Variants of a minibinder against prefoldin subunit alpha

The starting design is a 71-residue minibinder whose two helices lie along the helices of its target, prefoldin subunit alpha from Methanococcus vannielii. All structures here, and all gains, losses and ties, are computed rather than measured.

Target sequence: MNEELQNQFMALDVYNQQVQKLQEELSNIDLMIMELVRAIESMESLKTSGEIMLPLGAGSFVKADVKNPEKIILSVGVDVLLEKDVEEVILDFKNSLDELEKTKELITTQIQKTSKEVTRIRGELEKRAAAIEKQSQTKRGHSGSN

Starting design: MSPSFRRLRRALEELIAANDETIAVADAMRKGLLSGEERRRLAEEAARELDEALDNFASALRRVRETLGVD

Folding the sequences together gives this model.
Amino acid sequence: MNEELQNQFMALDVYNQQVQKLQEELSNIDLMIMELVRAIESMESLKTSGEIMLPLGAGSFVKADVKNPEKIILSVGVDVLLEKDVEEVILDFKNSLDELEKTKELITTQIQKTSKEVTRIRGELEKRAAAIEKQSQTKRGHSGSN
Amino acid sequence: MSPSFRRLRRALEELIAANDETIAVADAMRKGLLSGEERRRLAEEAARELDEALDNFASALRRVRETLGVD
């Protein structure tokens, strides 16, 4: 068959693999966004009610009062815990959420751009491969490249 | 902005540039503007650069996750 076409199909397969890696990173970003949204919602609920329900298992719960709903303890890495005002943490998480949403939008755009071009080029290459196959079956031995 | 988010932003910019170059090489292949050997060489280089940019982005995103303490 045509070695040049084979190399082009191989290059497109590499680009498809890279689109898959982009989709994996997008999924990771979505998980981080979900966790931040949950945390923000929980902390905002604490501002209006210091009462929470603690799951005990098997579908049972107990009500508990939060001692200091105005303070959040954050793990900032390397066995370091930091106490901050809940309002500060909410603001910090909202800023992080905003940055992650912008990152998600840009990655989504790159996935769409790459997928569109790969699909277009693969279609072109498949047409050329089919034409070469027909030409090879009728001519044999003197066919030029397309 | 925290150092981890600054690192993420830089990695994202490099990823976008590498991805745009991949698209440009693929488009040149579609239009027949490159020789067969030049197409192969440029495609291999663009794919390598994008793979490196993806790895750098994944590492930067992991650092952001660790800084935020989210799973």

Binder helix 1 mostly follows the target from S96 to I121, while helix 2 runs past target Q18, K21, I29 and M32. Below, target residues are always labelled as such, and all others are the binder's. The starting design is the current lead at the outset.

Round 1 tries F5->S + L12->H + L61->F. F5 rests against target S96, E99 and L100, L12 against target T103, L106 and I107, and L61 against target I29 and M32. The predicted interface is far worse than the current lead's. The binder has no reliable placement, so new contacts cannot be read. Putting polar groups on a hydrophobic face is a plausible cause, though no mutation is isolated.

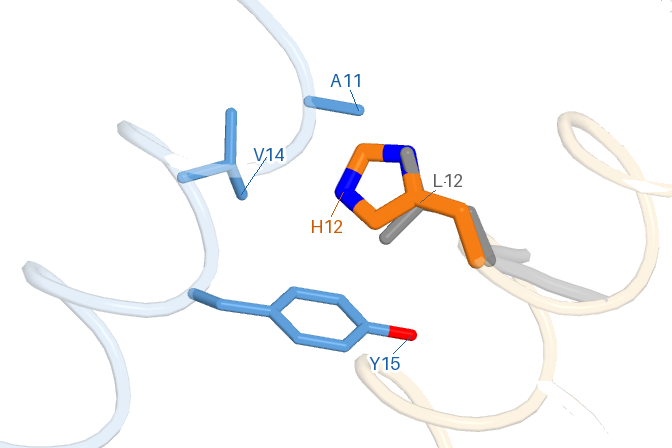
L12->H near target A11, V14 and Y15, with the old binder overlaid on the new pose, the old side chain gray, the new one orange and target residues blue. Only one of the repeated predictions is pictured each time, with dashes for its possible hydrogen bonds; some don't hold up in repeat predictions, and the text doesn't count them.

Round 2 tries F5->M + D71->R, changing the ring beside target S96, E99 and L100 and a terminal residue that grazes target E35. Predicted binding is probably indistinguishable from the current lead's. M5 keeps target S96 and E99, and R71 finds no lasting partner. A flexible hydrophobic chain seems able to replace the ring.

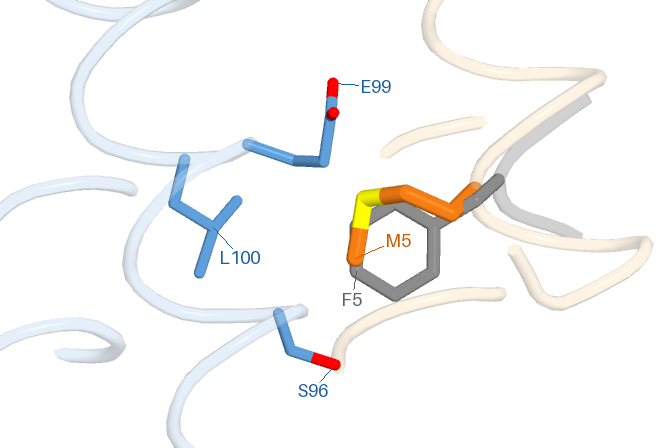
F5->M beside target S96, E99 and L100.

Round 3 makes I16->T + R40->S. I16 lies against target L106 and Q110, while R40 only brushes target N7. The pair is predicted to disfavor binding. T16 loses target L106 and scarcely reaches target Q110, while S40 hydrogen-bonds to target E4. The lost hydrophobic packing may outweigh that new bond.

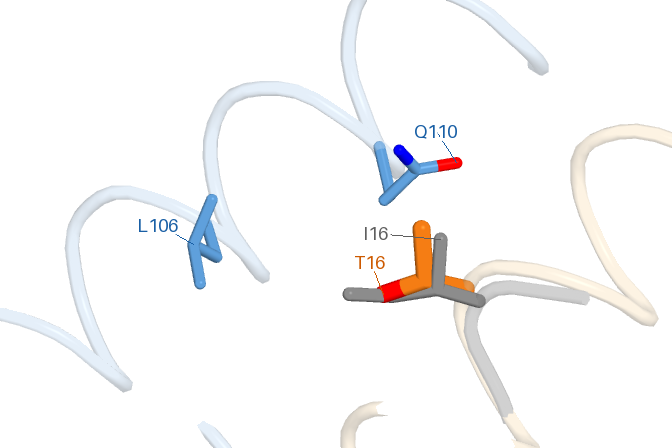
I16->T beside target L106 and Q110.

Round 4 combines R9->L + A26->L + R30->G. R9 forms a salt bridge with target E99, A26 touches target Y15, and R30 lies along target I121 and the similarly charged target R120. In the prediction, this appears strongly detrimental to binding. L26 reaches target Y15 and E117, but L9 has no steady partner and G30 little contact. Losing the arginines' bridge and packing may cost more than easing the repulsion returns.

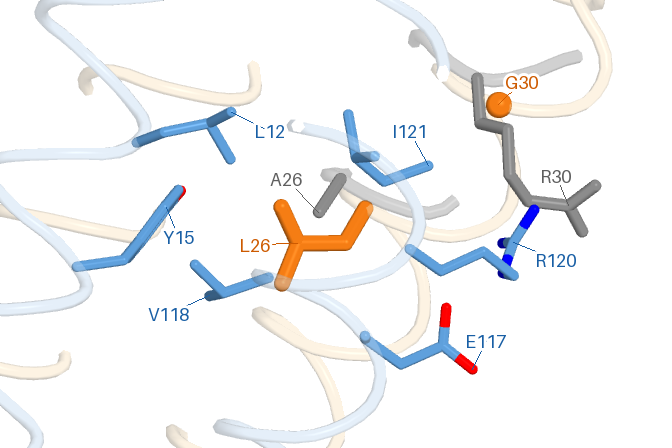
A26->L + R30->G among target L12, Y15, E117, V118, R120 and I121.

Round 5 tries L12->H + A46->Y + L61->Q. A46 has no steady contact, while the leucines cover the patches around target L106 and M32. This binder is predicted to be a much weaker hit than the current lead. It cannot be placed with confidence. L12->H, shared with round 1, is a suspect, but both rounds also replace L61.

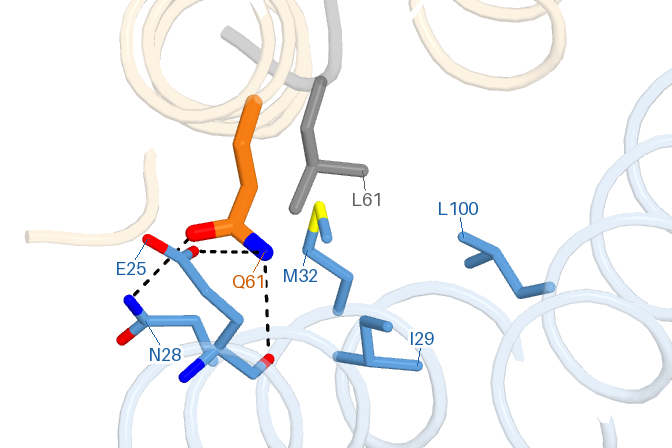
L61->Q with target E25, N28, I29, M32 and L100.

Round 6 makes L50->F + D71->G. L50 touches target Q18, and D71 grazes target E35. The predicted interface is better, and this variant becomes the current lead. F50 spans target Q18 and L22, taking over the latter from L54, and D20 gains a hydrogen bond to target Q110. Since G71 has no steady contact, the ring's reach is the likelier explanation.

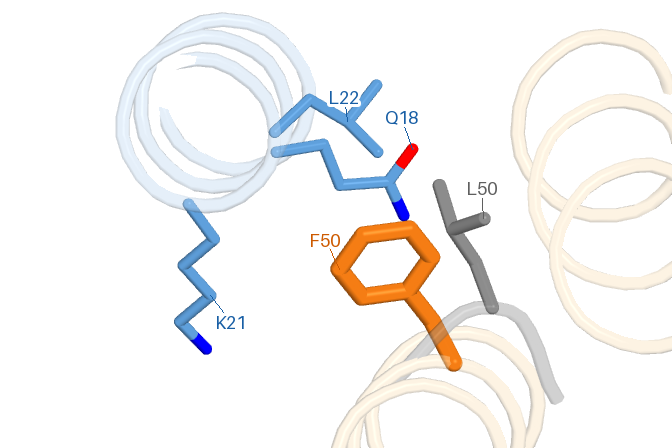
L50->F beside target Q18, K21 and L22.

Round 7 tries F5->M + T22->V + G36->P. F5 sits on target S96, E99 and L100, T22 hydrogen-bonds to target Q18, and G36 brushes target E3. Modelled binding is probably looser than the current lead's. M5 keeps the same partners, P36 grazes target E4, and V22 rests on target Y15. Valine lacks threonine's hydroxyl, and N19 also loses its hydrogen bond to target Q110, so a thinner polar network may be responsible.

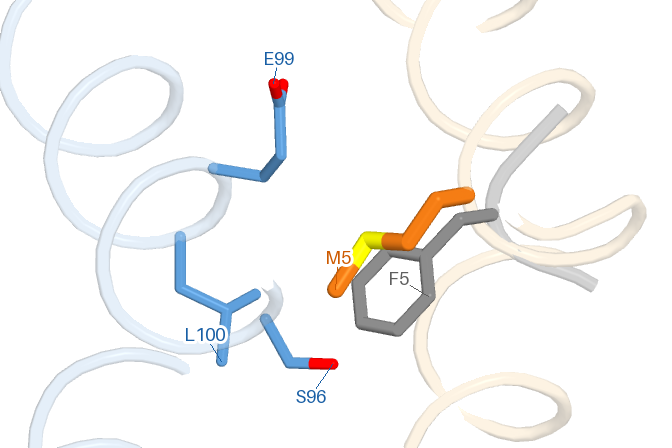
F5->M with target S96, E99 and L100.

Round 8 combines G36->P + R39->F + A43->L at the start of helix 2. G36 skims target E3, R39 skims target E3 and N7, and A43 has no steady partner. The set is predicted to favor binding slightly, and all three mutations join the current lead. P36 meets target E3 and N7, F39 meets target N7 and A11, and L43 covers target M10, A11, V14 and Y15. R40 also gains a salt bridge to target E3. Covering this largely nonpolar stretch probably helps.

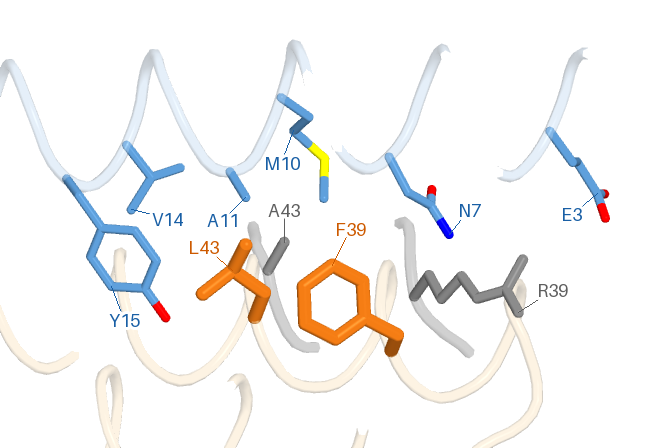
A43->L + R39->F along target E3, N7, M10, A11, V14 and Y15.

Round 9 tries M1->H + L54->T + V70->D. M1 touches target E99, L54 target K21, and V70 target M32 and E35. The combination appears inconsequential for predicted binding. H1 loses contact, T54 keeps its partner, and D70 puts a negative charge near target E35. A new salt bridge from R65 to that glutamate may offset the repulsion.

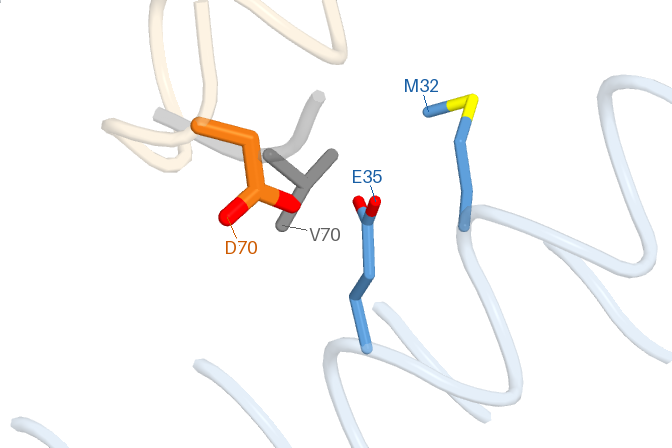
V70->D beside target M32 and E35.

Round 10 makes F5->M + F39->D + V70->Q. F5 lies on target S96, E99 and L100, F39 on target N7 and A11, and V70 on target M32 and E35. The binder is predicted to be comparable to the current lead. M5 preserves its contacts, Q70 shifts to target V76, and D39 hardly reaches target N7, suggesting that the ring at 39 is dispensable.

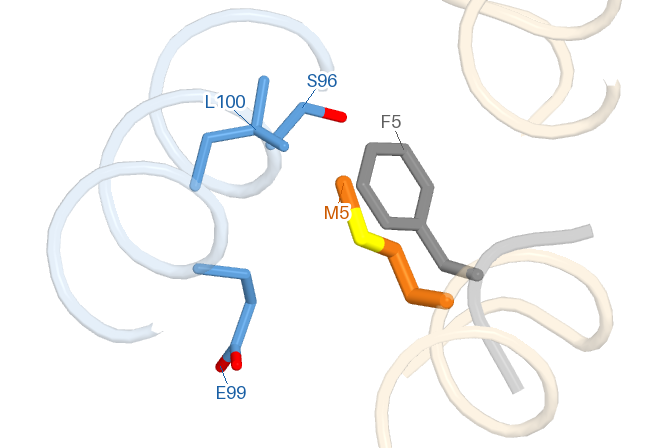
F5->M next to target S96, E99 and L100.

Round 11 tries F5->Y + A47->Y + L61->I. F5 occupies its site by target S96, A47 touches target V14, and L61 covers target I29 and M32. The computed interface is about equal to the current lead's. Y5 hydrogen-bonds to target S96 and Y47 to target Q17 and K21, while I61 keeps only target I29. V64 and V70 also leave target M32, so lost packing may cancel the added bonds.

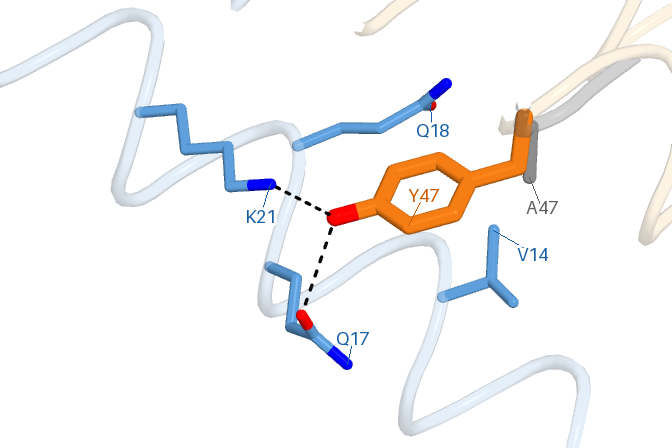
A47->Y among target V14, Q17, Q18 and K21.

Round 12 combines F5->M + T22->Q + F50->L. F5 contacts target S96, E99 and L100, T22 hydrogen-bonds to target Y15 and Q18, and F50 spans target Q18 and L22. Expected binding is probably no different from the current lead's. M5 loses target L100, Q22 leans on target Y15, and L50 keeps only target Q18. Neighbours may compensate, as L54 returns to target L22 and D51 hydrogen-bonds to target Q18.

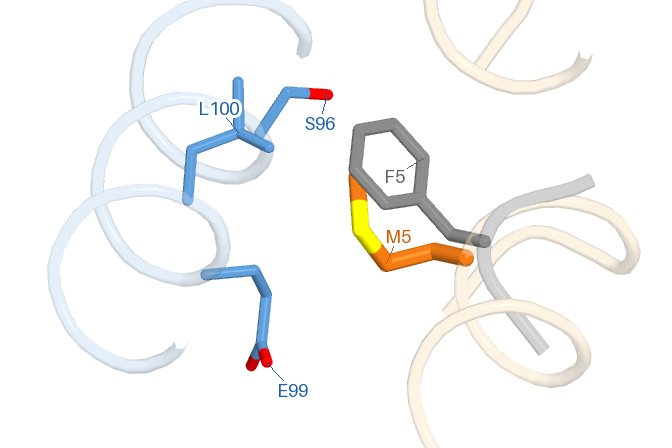
F5->M near target S96, E99 and L100.

Round 13 tries F39->R + F50->L + L54->V. F39 touches target N7 and A11, F50 target Q18 and L22, and L54 target K21. These mutations are predicted to disfavor binding. R39 bridges to target E4, L50 keeps target Q18, and V54 meets target K21 and L22. Shrinking 50 and 54 together may thin the packing, though the contacts do not clearly explain the difference from round 12.

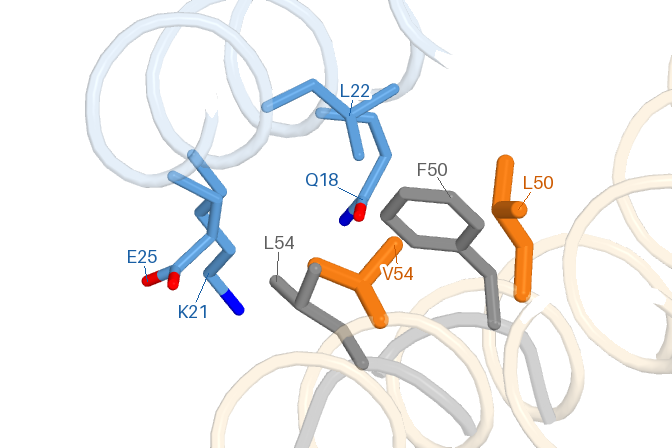
L54->V + F50->L beside target Q18, K21, L22 and E25.

Round 14 makes E44->Y + F50->Q. E44 rests on target M10, and F50 on target Q18 and L22. The pair appears neutral for predicted binding. Y44 keeps the same partner, while Q50 gives up target L22 and hydrogen-bonds to target Q18. Position 50 apparently can do without a ring, at least alongside Y44.

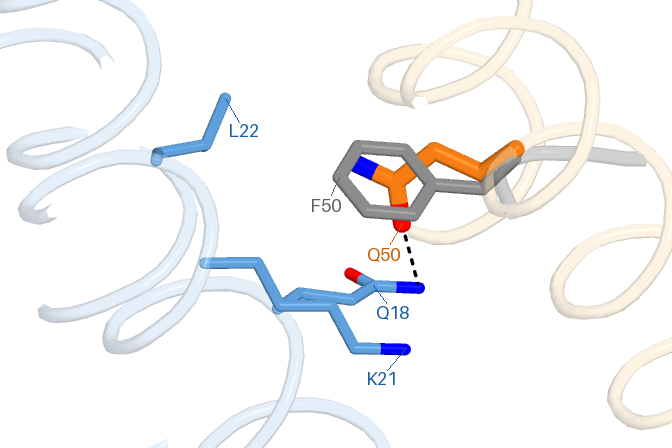
F50->Q beside target Q18, K21 and L22.

Round 15 tries L43->I + F50->L + L68->S. L43 covers target M10, A11, V14 and Y15, F50 target Q18 and L22, and L68 target L36 and S96. The binder is predicted to be a weaker hit than the current lead. I43 merely grazes target M10 and Y15, L50 keeps only target Q18, and S68 brushes target F93. Losing packing at several sites at once probably adds up.

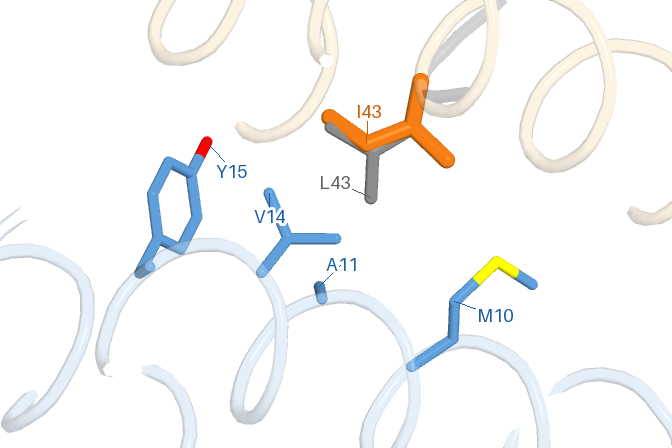
L43->I with target M10, A11, V14 and Y15.

Round 16 combines F5->M + A26->V + L68->G. F5 lies on target S96, E99 and L100, A26 on target Y15, and L68 on target L36 and S96. The predicted interface is slightly better, and all three mutations enter the current lead. V26 reaches target A11, Y15 and I121, the G68 backbone hydrogen-bonds to target S96, and M5 keeps target S96 and E99. R30 moves its salt bridge from target E117 to target E124. Since F5->M accompanies no earlier gain, the other two mutations are likelier contributors.

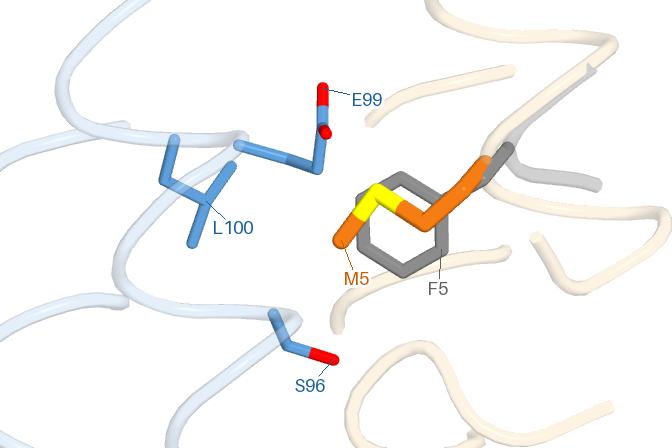
F5->M alongside target S96, E99 and L100.

Round 17 tries D20->Y + F39->H + L43->I. D20 hydrogen-bonds to target Q110 and pairs with target K113, F39 touches target N7, and L43 covers target M10 and V14. Predicted binding is probably indistinguishable from the current lead's. Y20 lies on target Q110 and T114 and hydrogen-bonds to target K113, perhaps making up for the salt bridge. H39 only skims target E4, while I43 stays packed, here against target A11 and V14.

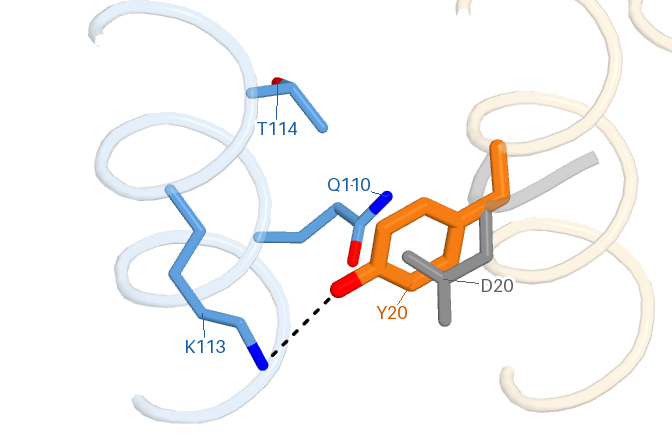
D20->Y beside target Q110, K113 and T114.

The best design overall is the round 16 variant, predicted to be far better than the start. It carries F5->M + A26->V + G36->P + R39->F + A43->L + L50->F + L68->G + D71->G.

Final design: MSPSMRRLRRALEELIAANDETIAVVDAMRKGLLSPEEFRRLLEEAAREFDEALDNFASALRRVRETGGVG

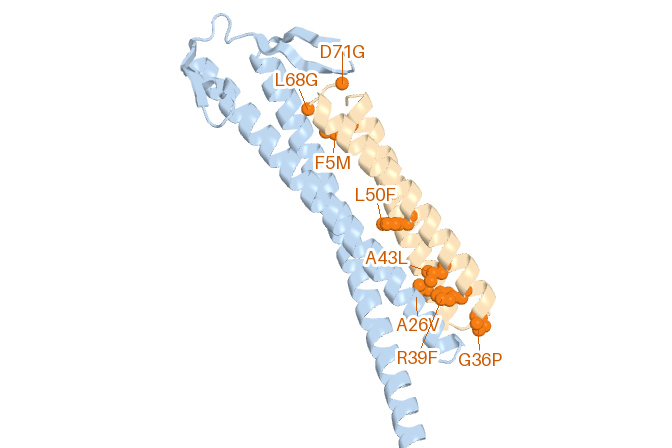
The whole final complex, with the target pale blue, the binder pale orange and side chains that differ from the start as orange spheres.

Against this target, the predictions favor a long hydrophobic face. L12, I16 and F57 cover the patch of target T103, L106 and I107, and L61 covers target I29 and M32, with isoleucine tolerated there in one combination. The best design extends that face with valine at 26 between target Y15 and I121, leucine at 43 on target M10 and V14, and phenylalanine at 50 reaching target L22, although none is tested alone. Polar partners complete the fit: N19, D20 and T22 supply hydrogen bonds around target Q18, Q110 and T114, arginines at 9, 30, 40 and 65 meet target glutamates, and aspartates at 20 and 51 meet target lysines.

Positions 39, 70 and 71 look permissive, and position 5 accepts methionine or an aromatic ring. The predictions disfavor combinations that put polar side chains at 12, 16 or 61, remove the arginines at 9 and 30 together, or trim several packing residues without supplying new contacts.